A phenylalanine with tyrosines as neighbours marked the site on SarT, an HTH-type transcriptional regulator from Staphylococcus aureus, against which a 119-residue nanobody was varied. Nothing was measured in a laboratory: every structure and outcome was a computed prediction.

Target sequence: MNDLKSKSNIKLMKRVLTTYELRKYLKKYFCLTLDNYLVLAYLDVFKNDEGKYFMRDIISYIGIDQSRIVKSVKELSKKGYLNKCRDPHDSRNVIIVVSVKQHNYIKNLLSEININET

Starting nanobody: DVQLVESGGGLVQAGGSLRLSCAASGFDIEDYPVYWGRQAPGKGREWVSGIIGPAGETAYASSVKGRFTISRDNAKNTLYLQMNNLKPEDTALYYCARVRLSRGGIRYWGQGTQVTVSS

A model of the two together, with the target as the first chain:
């Protein structure tokens, strides 16, 4: 029996199960998807003084289908977490704009999402 | 210190209305997701309604949708629950809370206000 492989698979399975629990929590209490969470987490992790982010950088970092990130950004904009506009120097680029108040809300929401083992 | 104080509960006949209030201190309610929950005798806690986004998006449990309305007054730092067409199954201790985590941590919630609906 390959006990090392079995232990590695158990650790991976627990991480995946934790992600499914997060997904349920996000949906139940926040009406957010896991894709929404990834975008919000990116904005918090890479917070900058200008509050401006290129859509292409978010897509590249997260590494899931572009259409999922675009959909998620649209949903978050409708919910008031962020705004978007076209880059005035290149209209092919979408810029995500996050105000100080929106950043504070995102930070507060993410700090309350804490999946702890008991 | 974070504190949530509920009021406005009472005894009401079926079909009646009540408005619950939740006064918050130690944080601004516009800066966090906030919600109403309830606990009926001998049952677990049930999520009822929340204000769940920075634009003030509201959500409701299916059992109360169309009958209950959540709102807030940011200037008074107060959350409200307007309850109409009350039914005996709405009898519970109602509490307000700031975000419920999915694992067994302590949450910020108040002591609650009792709502009793007689048939």
């Amino acid at each position: 029996m390959n006990d090392l492989k079995s232990k590695s698979n158990i650790k991976l399975m627990k991480r995946v199960l934790t992600t499914y629990e997060l997904r349920k929590y996000l949906k139940k209490y926040f009406c957010l998807t896991l894709d929404n969470y990834l975008v919000l987490a990116y904005l918090d992790v890479f917070k900058n003084d200008e509050g401006k982010y290129f859509m292409r950088d978010i897509i590249s970092y997260i590494g899931i289908d572009q259409s999922r990130i675009v959909k998620s950004v649209k949903e978050l904009s409708k919910k008031g977490y962020l705004n978007k506009c076209r880059d005035p120097h290149d209209s092919r680029n979408v810029i995500i704009v996050v105000s100080v108040k929106q950043h504070n809300y995102i930070k507060n929401l993410l700090s309350e999402i804490n999946i702890n083992e008991t | 210190d974070v504190q949530l104080v509920e009021s406005g509960g009472g005894l009401v006949q079926a079909g009646g209305s009540l408005r619950l209030s939740c006064a918050a201190s130690g944080f601004d309610i516009e800066d966090y997701p906030v919600y109403w929950g309830r606990q009926a005798p001998g049952k677990g806690r049930e999520w009822v309604s929340g204000i769940i986004g920075p634009a003030g998006e509201t959500a409701y449990a299916s059992s109360v949708k169309g009958r209950f309305t959540i709102s807030r007054d940011n200037a008074k730092n107060t959350l409200y629950l307007q309850m109409n067409n009350l039914k005996p199954e709405d009898t519970a201790l109602y509490y307000c809370a700031r975000v419920r985590l999915s694992r067994g941590g302590i949450r910020y919630w108040g002591q609650g206000t009792q709502v009793t609906v007689s048939s």

Numbering runs sequentially along each chain and follows no antibody scheme. Substituted residues are always the nanobody's, and their contact partners the target's. Initially, all three CDR loops met target F30, while nanobody E30, E57 and R98 formed salt bridges with target K101, K79 and E112, respectively. Each variant was made from the baseline, the best design up to that point.

## Variant 1: P33F+L101T

P33 in CDR1 lay against target F30 and Y105, and L101 in CDR3 against Y25 and I113. Predicted affinity stayed about the same, and the baseline stood. F33 additionally reached Y81 and L109, but the pose shifted, T101 moved to N108 and S111, and nanobody R98 lost its salt bridge. Gains and losses may have cancelled.

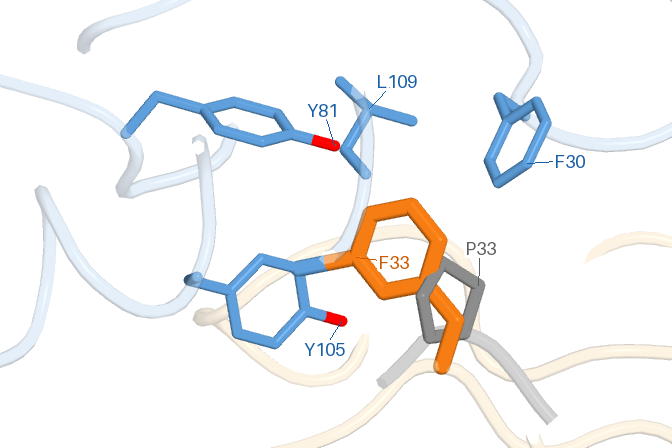
P33F beside target F30, Y81, Y105 and L109, with the old side chain gray, the new one orange and target residues blue. Dashes in these pictures mark polar contacts in a single prediction; the description keeps to bonds found in a majority of the models.

## Variant 2: V99I+L101I+R103A

In CDR3, V99 touched target F30, L101 touched Y25 and I113, and R103 grazed I115. Following these substitutions, the target was predicted to be bound about as well, so none was kept. I99 met Y29, A103 grazed E117, and I101 covered Y25, Y29 and F30. Packing lost at nanobody W47 and I52 possibly offset this.

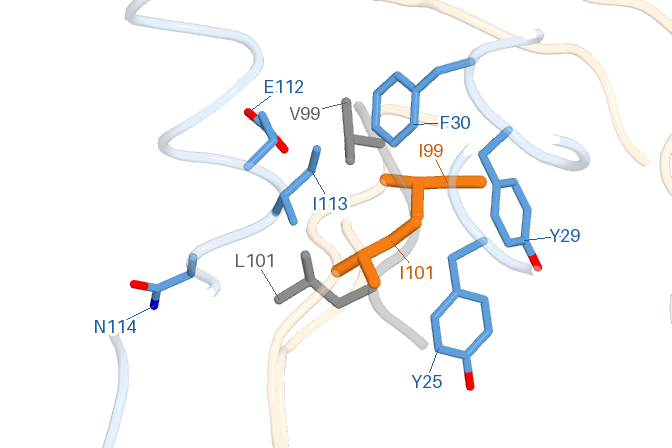
L101I and V99I with target Y25, Y29, F30, E112 and I113.

## Variant 3: Y32I+R100Y

Y32 rested on target N108 and E112, and R100 made a backbone hydrogen bond to Y25. The resulting binder was modelled as about as tight as the baseline, which remained. I32 kept both partners, suggesting that this packing needed no ring, and Y100 engaged E112.

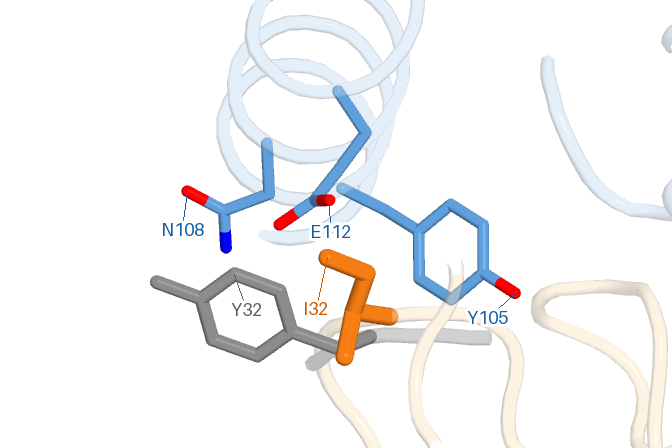
Y32I with target Y105, N108 and E112.

## Variant 4: G53N+S102T

G53 in CDR2 only brushed target K79, Y81 and Y105, and S102 in CDR3 had no lasting contact. Carrying both substitutions, the modelled complex appeared far more stable and became the baseline. N53 packed against K79 and Y81, nanobody A55 also settled on K79, and T102 skimmed the target's C-terminal tail. Filling the space beside glycine seemed the likelier cause, although neither substitution was tested alone.

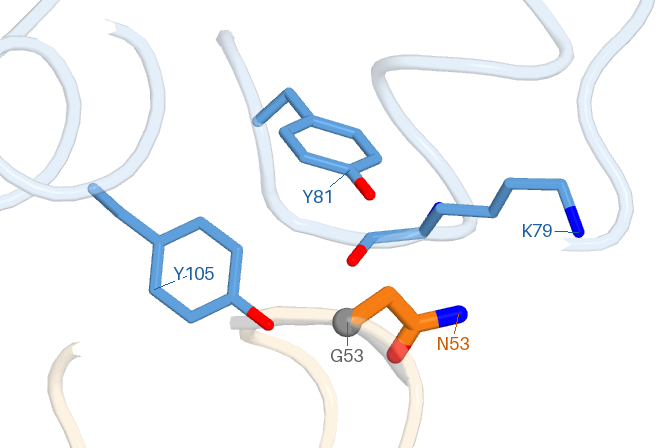
G53N with target K79, Y81 and Y105.

## Variant 5: L101I+I106V

L101 now contacted target Y25, Y29, F30 and I113, while I106, also in CDR3, had no regular partner. Versus the baseline, predicted binding was about equal, and the pair was dropped. I101 traded Y29 for I115 and added a backbone bond to N114. V106 took up Y29, so packing seemed mostly redistributed.

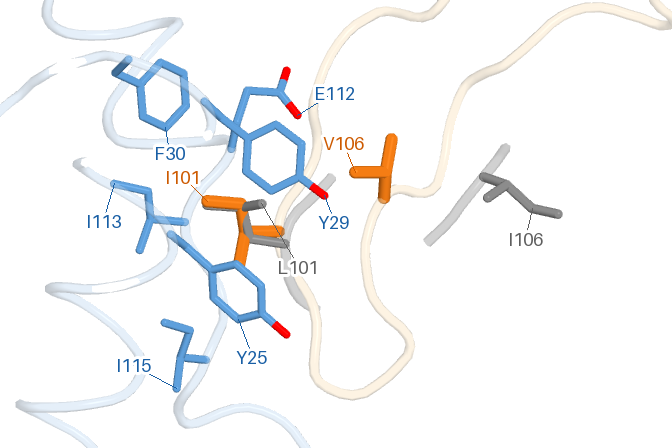
L101I and I106V with target Y25, Y29, F30, I113 and I115.

## Variant 6: T58K+V99I+L101I

T58 in CDR2 lay outside the interface, V99 grazed target E112, and L101 covered Y25, Y29, F30 and I113. The predicted interface was plausibly more stable, and all three were carried forward. K58 found no partner, I99 brushed Y29 and E112, and I101 held Y25 and F30 while adding a backbone bond to N114. Nanobody I106 gained Y29. Similar contacts had brought no benefit earlier, so they did not readily explain the gain.

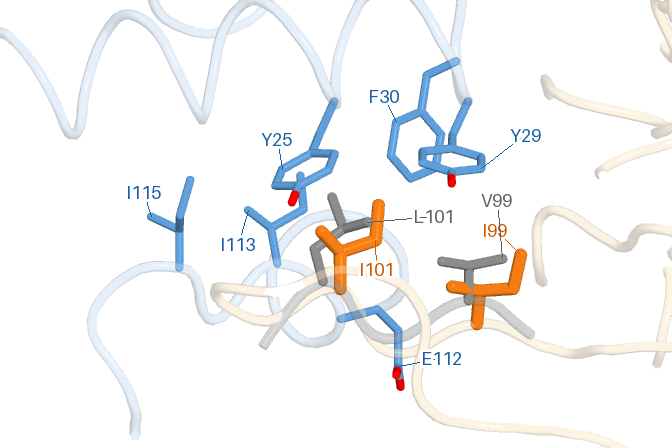
L101I and V99I with target Y25, Y29, F30 and E112.

## Variant 7: Y32Q+R103K

Y32 leaned on target N108, and R103 hydrogen-bonded to T18 and the I115 backbone. Predicted affinity hardly moved, leaving the baseline in place. Q32 made only glancing contact, while K103 paired backbone to backbone with I115 and E117, a hold that presumably needed no particular side chain.

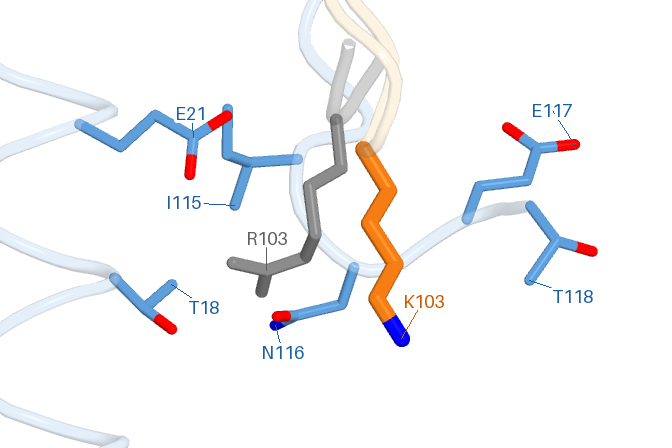
R103K with target T18, I115 and E117.

## Variant 8: G104R+I106V

G104 in CDR3 skimmed target E21 and Y25, and I106 touched Y29. Following both substitutions, the target was predicted to be bound better, and this became the baseline. V106 contacted both Y25 and Y29, R104 grazed T118, and nanobody R103 gained N116. The smaller valine may have suited the tyrosines here, but it had not helped in variant 5, so credit remained uncertain.

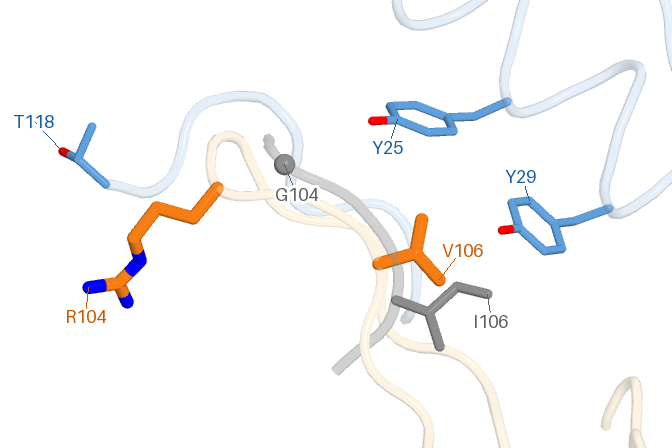
I106V and G104R with target Y25, Y29 and T118.

## Variant 9: D31G+N53D+R103S

D31 in CDR1 formed a salt bridge with target K101, N53 engaged K79, Y81 and Y105, and R103 ran along I115 to T118. The result was a looser binder in the model and was set aside. G31 lost the bridge, D53 lost a backbone bond to Y105, and S103 held only E117. Nanobody V106 also left both tyrosines. Any of these losses could have contributed.

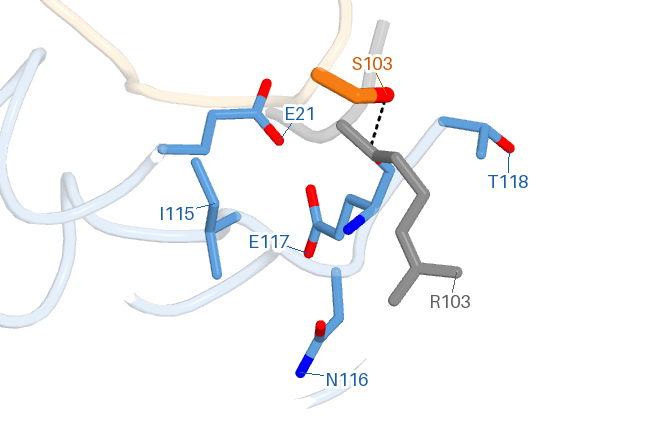
R103S with target I115, N116, E117 and T118.

## Variant 10: A55Q+R98M+R104S

A55 in CDR2 sat on target K79, R98 in CDR3 paired with E112, and R104 brushed T118. With these substitutions, the computed complex appeared less stable, and the baseline held. Q55 preserved the K79 contacts, but M98 and S104 had no steady partners, and nanobody R100 lost its bridge to E117. Removing two positive charges near an acidic stretch was a plausible cause.

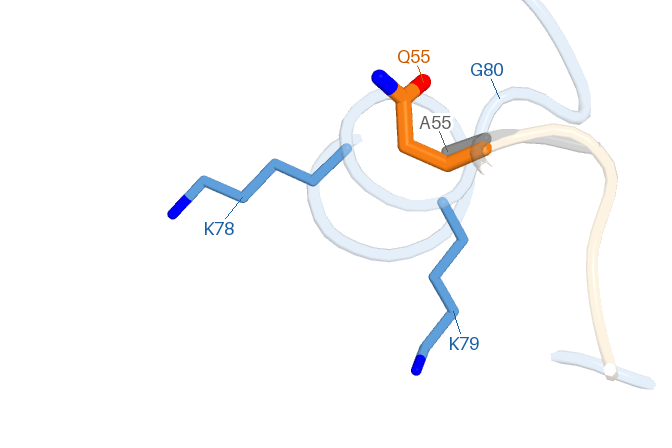
A55Q with target K78, K79 and G80.

## Variant 11: D31N+R104G

D31 bridged to target K101 and made a backbone bond to N108, while R104 lightly touched T118. Against the baseline, the variant was expected to bind about equally well and was not adopted. N31 kept only the N108 bond, and G104 had no lasting contact, suggesting that neither charge was essential.

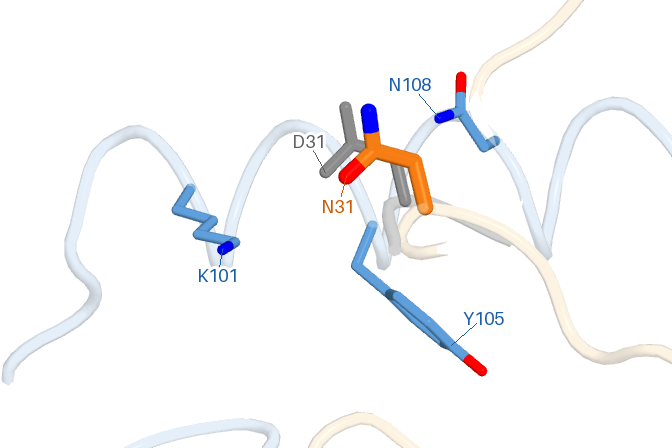
D31N with target K101, Y105 and N108.

## Variant 12: I52R+N53S+I99V

I52 in CDR2 touched target C31, N53 engaged K79, Y81 and Y105, and I99 touched Y29. The modelled interface was plausibly far less stable, and the variant was discarded. R52 spread across K28 to C31, S53 retained only K79, and V99 met Y29 and F30. Nanobody D31 and Y35 lost polar contacts, so the altered CDR2 may have displaced CDR1.

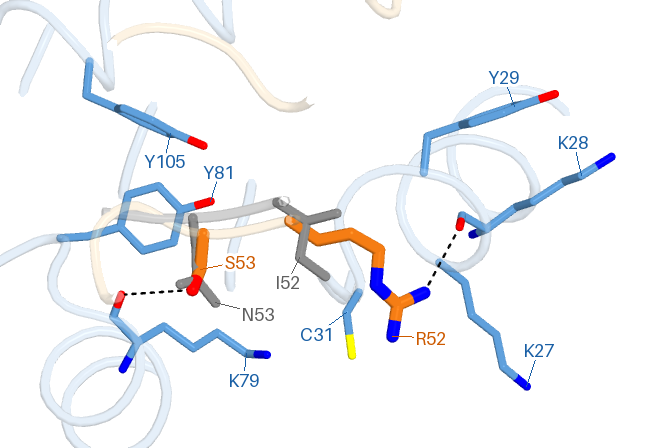
I52R and N53S with target K28, Y29, C31, K79 and Y81.

## Variant 13: V34M+E57S

V34 in CDR1 had no regular contact, and E57 in CDR2 formed a salt bridge with target K79. Predicted affinity was essentially unchanged, as was the baseline. Neither new residue engaged the target. The bridge probably contributed little, as is common when water competes for charged groups.

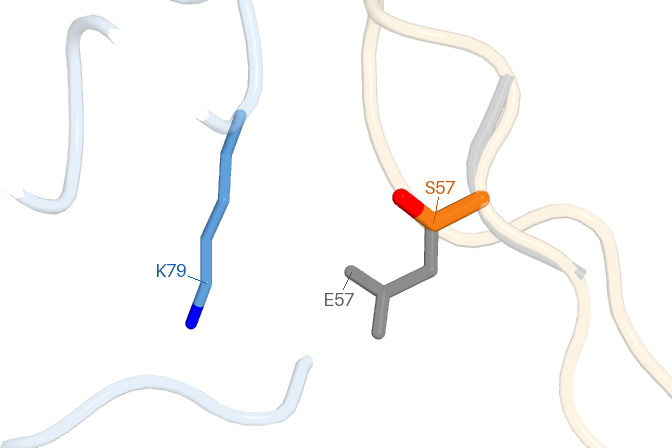
E57S with target K79.

## Variant 14: R100N+T102Y+V106F

R100 paired with target E117, T102 skimmed the tail, and V106 rested on Y25 and Y29. After these substitutions, the target was expected to be bound about as well, and none was retained. N100 lost the bridge and F106 left the tyrosines, while Y102 packed against N114 and I115, perhaps compensating.

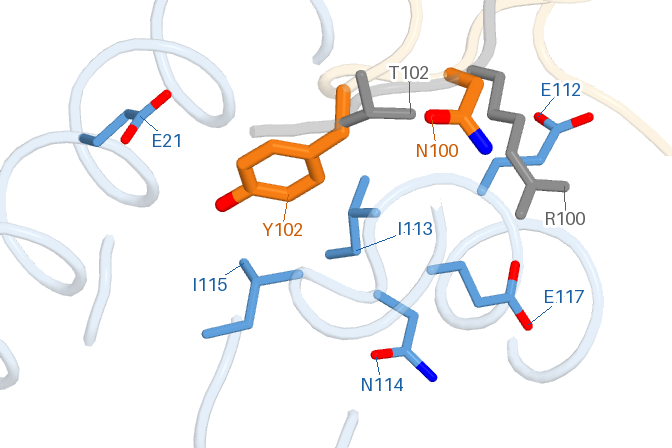
T102Y and R100N with target E112, N114, I115 and E117.

## Variant 15: N53W+R103L

N53 sat against target K79 and Y81, and R103 followed I115 to T118. The resulting binder was predicted to be far looser and was rejected. It could not be placed reliably on the target, so no contacts could be read. Tryptophan may have been too bulky, though a cost from R103L could not be excluded.

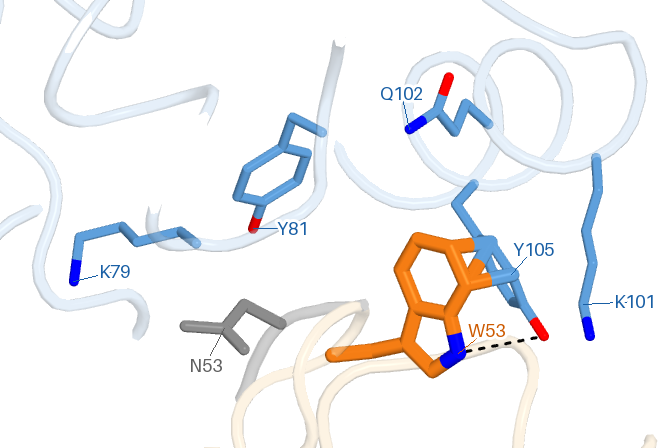
N53W with target K79, Y81 and Y105.

## Variant 16: R104S+Y108V

In CDR3, R104 grazed target T118 and Y108 grazed Y29. Carrying this pair, the predicted complex appeared less stable, so the baseline stayed. S104 gained hydrogen bonds to T118, and V108 had no steady partner. The cost may have been indirect, since nanobody N53 lost its bond to Y105 and V106 its contact with Y25, although variant 11 had tolerated both losses.

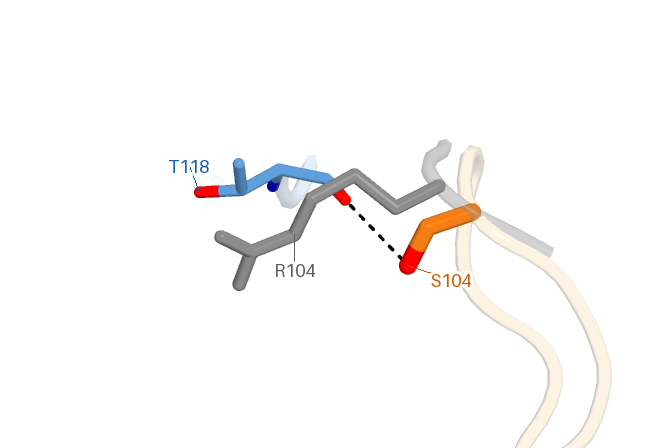
R104S with target T118.

## Variant 17: E30Q+I52Y+N53E

E30 in CDR1 paired with target K101, I52 touched C31, and N53 engaged K79, Y81 and Y105. Versus the baseline, predicted binding was far worse, and nothing was kept. No trustworthy binding geometry emerged. Two enlarged neighbours could have crowded CDR2, but the lost charge at position 30 might also have mattered.

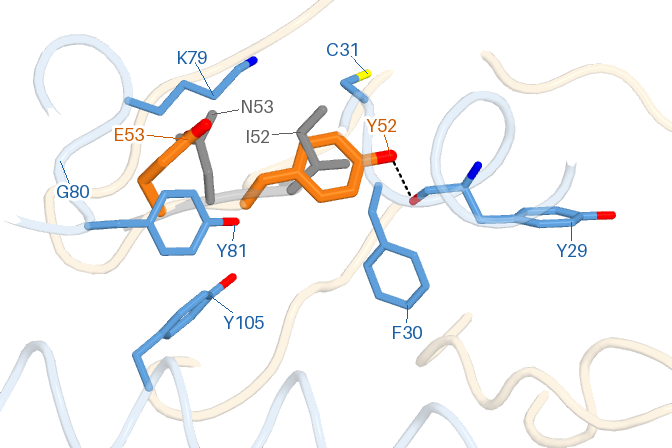
I52Y and N53E with target C31, K79, Y81 and Y105.

## Variant 18: A55L+T102Q+R103S

A55 shared a backbone hydrogen bond with target K79, T102 brushed the tail, and R103 held I115 to T118. The computed interface was plausibly far less stable, and the variant was dropped. L55 touched K79 and G80 without that bond, Q102 met I115, and S103 scarcely reached the tail. Nanobody Y35 lost Y29 and R98 its bridge to E112, suggesting a disturbance across all three loops.

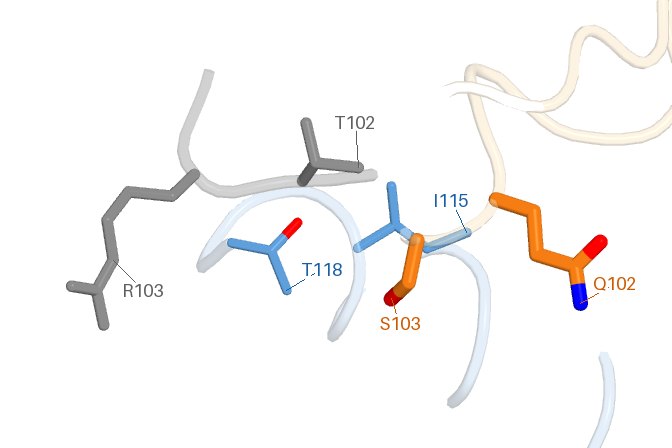
R103S and T102Q with target I115 and T118, the old binder laid onto the new pose.

## Variant 19: D31G+E57N

D31 and E57 formed salt bridges with target K101 and K79, respectively. Predicted affinity remained about the same, and the baseline was retained. Both bridges disappeared, although G31 kept the backbone bond to N108 and N57 still brushed K79. As in variants 11 and 13, these charges seemed dispensable.

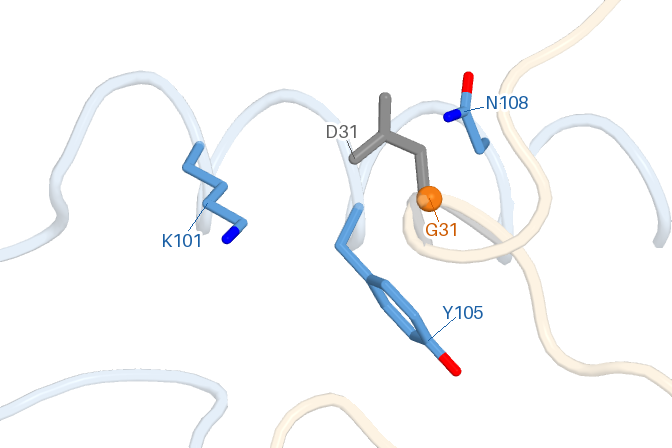
D31G with target K101, Y105 and N108.

## What the predictions favored

The best design was variant 8, carrying G53N+T58K+V99I+L101I+S102T+G104R+I106V. It was predicted to bind far better than the starting nanobody, with a confidently modelled interface.

Final nanobody: DVQLVESGGGLVQAGGSLRLSCAASGFDIEDYPVYWGRQAPGKGREWVSGIINPAGEKAYASSVKGRFTISRDNAKNTLYLQMNNLKPEDTALYYCARIRITRRGVRYWGQGTQVTVSS

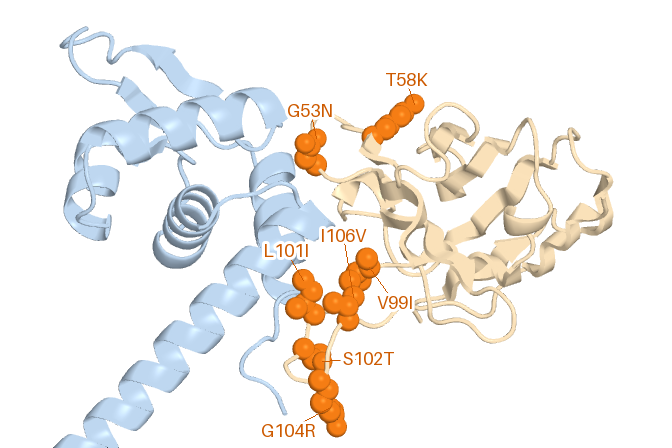
The final complex, with the target pale blue, the binder pale orange and side chains that differ from the start as orange spheres.

The predictions favored a compact CDR2, with nanobody I52 on target C31 and N53, P54 and A55 fitted against target K79, G80, Y81 and Y105. Every variant that replaced N53 or enlarged I52 or A55 fared worse, although each carried other substitutions too. The target's aromatic patch of Y25, Y29 and F30 was covered by aliphatic side chains at nanobody positions 99, 101 and 106, supported by P33, Y35 and W47. Along the target's C-terminal stretch, nanobody I101 and R103 supplied backbone hydrogen bonds, and R98 placed a positive charge against target E112.

Salt bridges from nanobody positions 31, 57 and 100 appeared optional. On this computed evidence, the preferred binder kept asparagine at 53, hydrophobic cover over the aromatic patch and arginine at 98. It avoided added bulk at 52, 53 and 55, and serine at 103 or 104, which appeared only in combinations predicted to bind worse.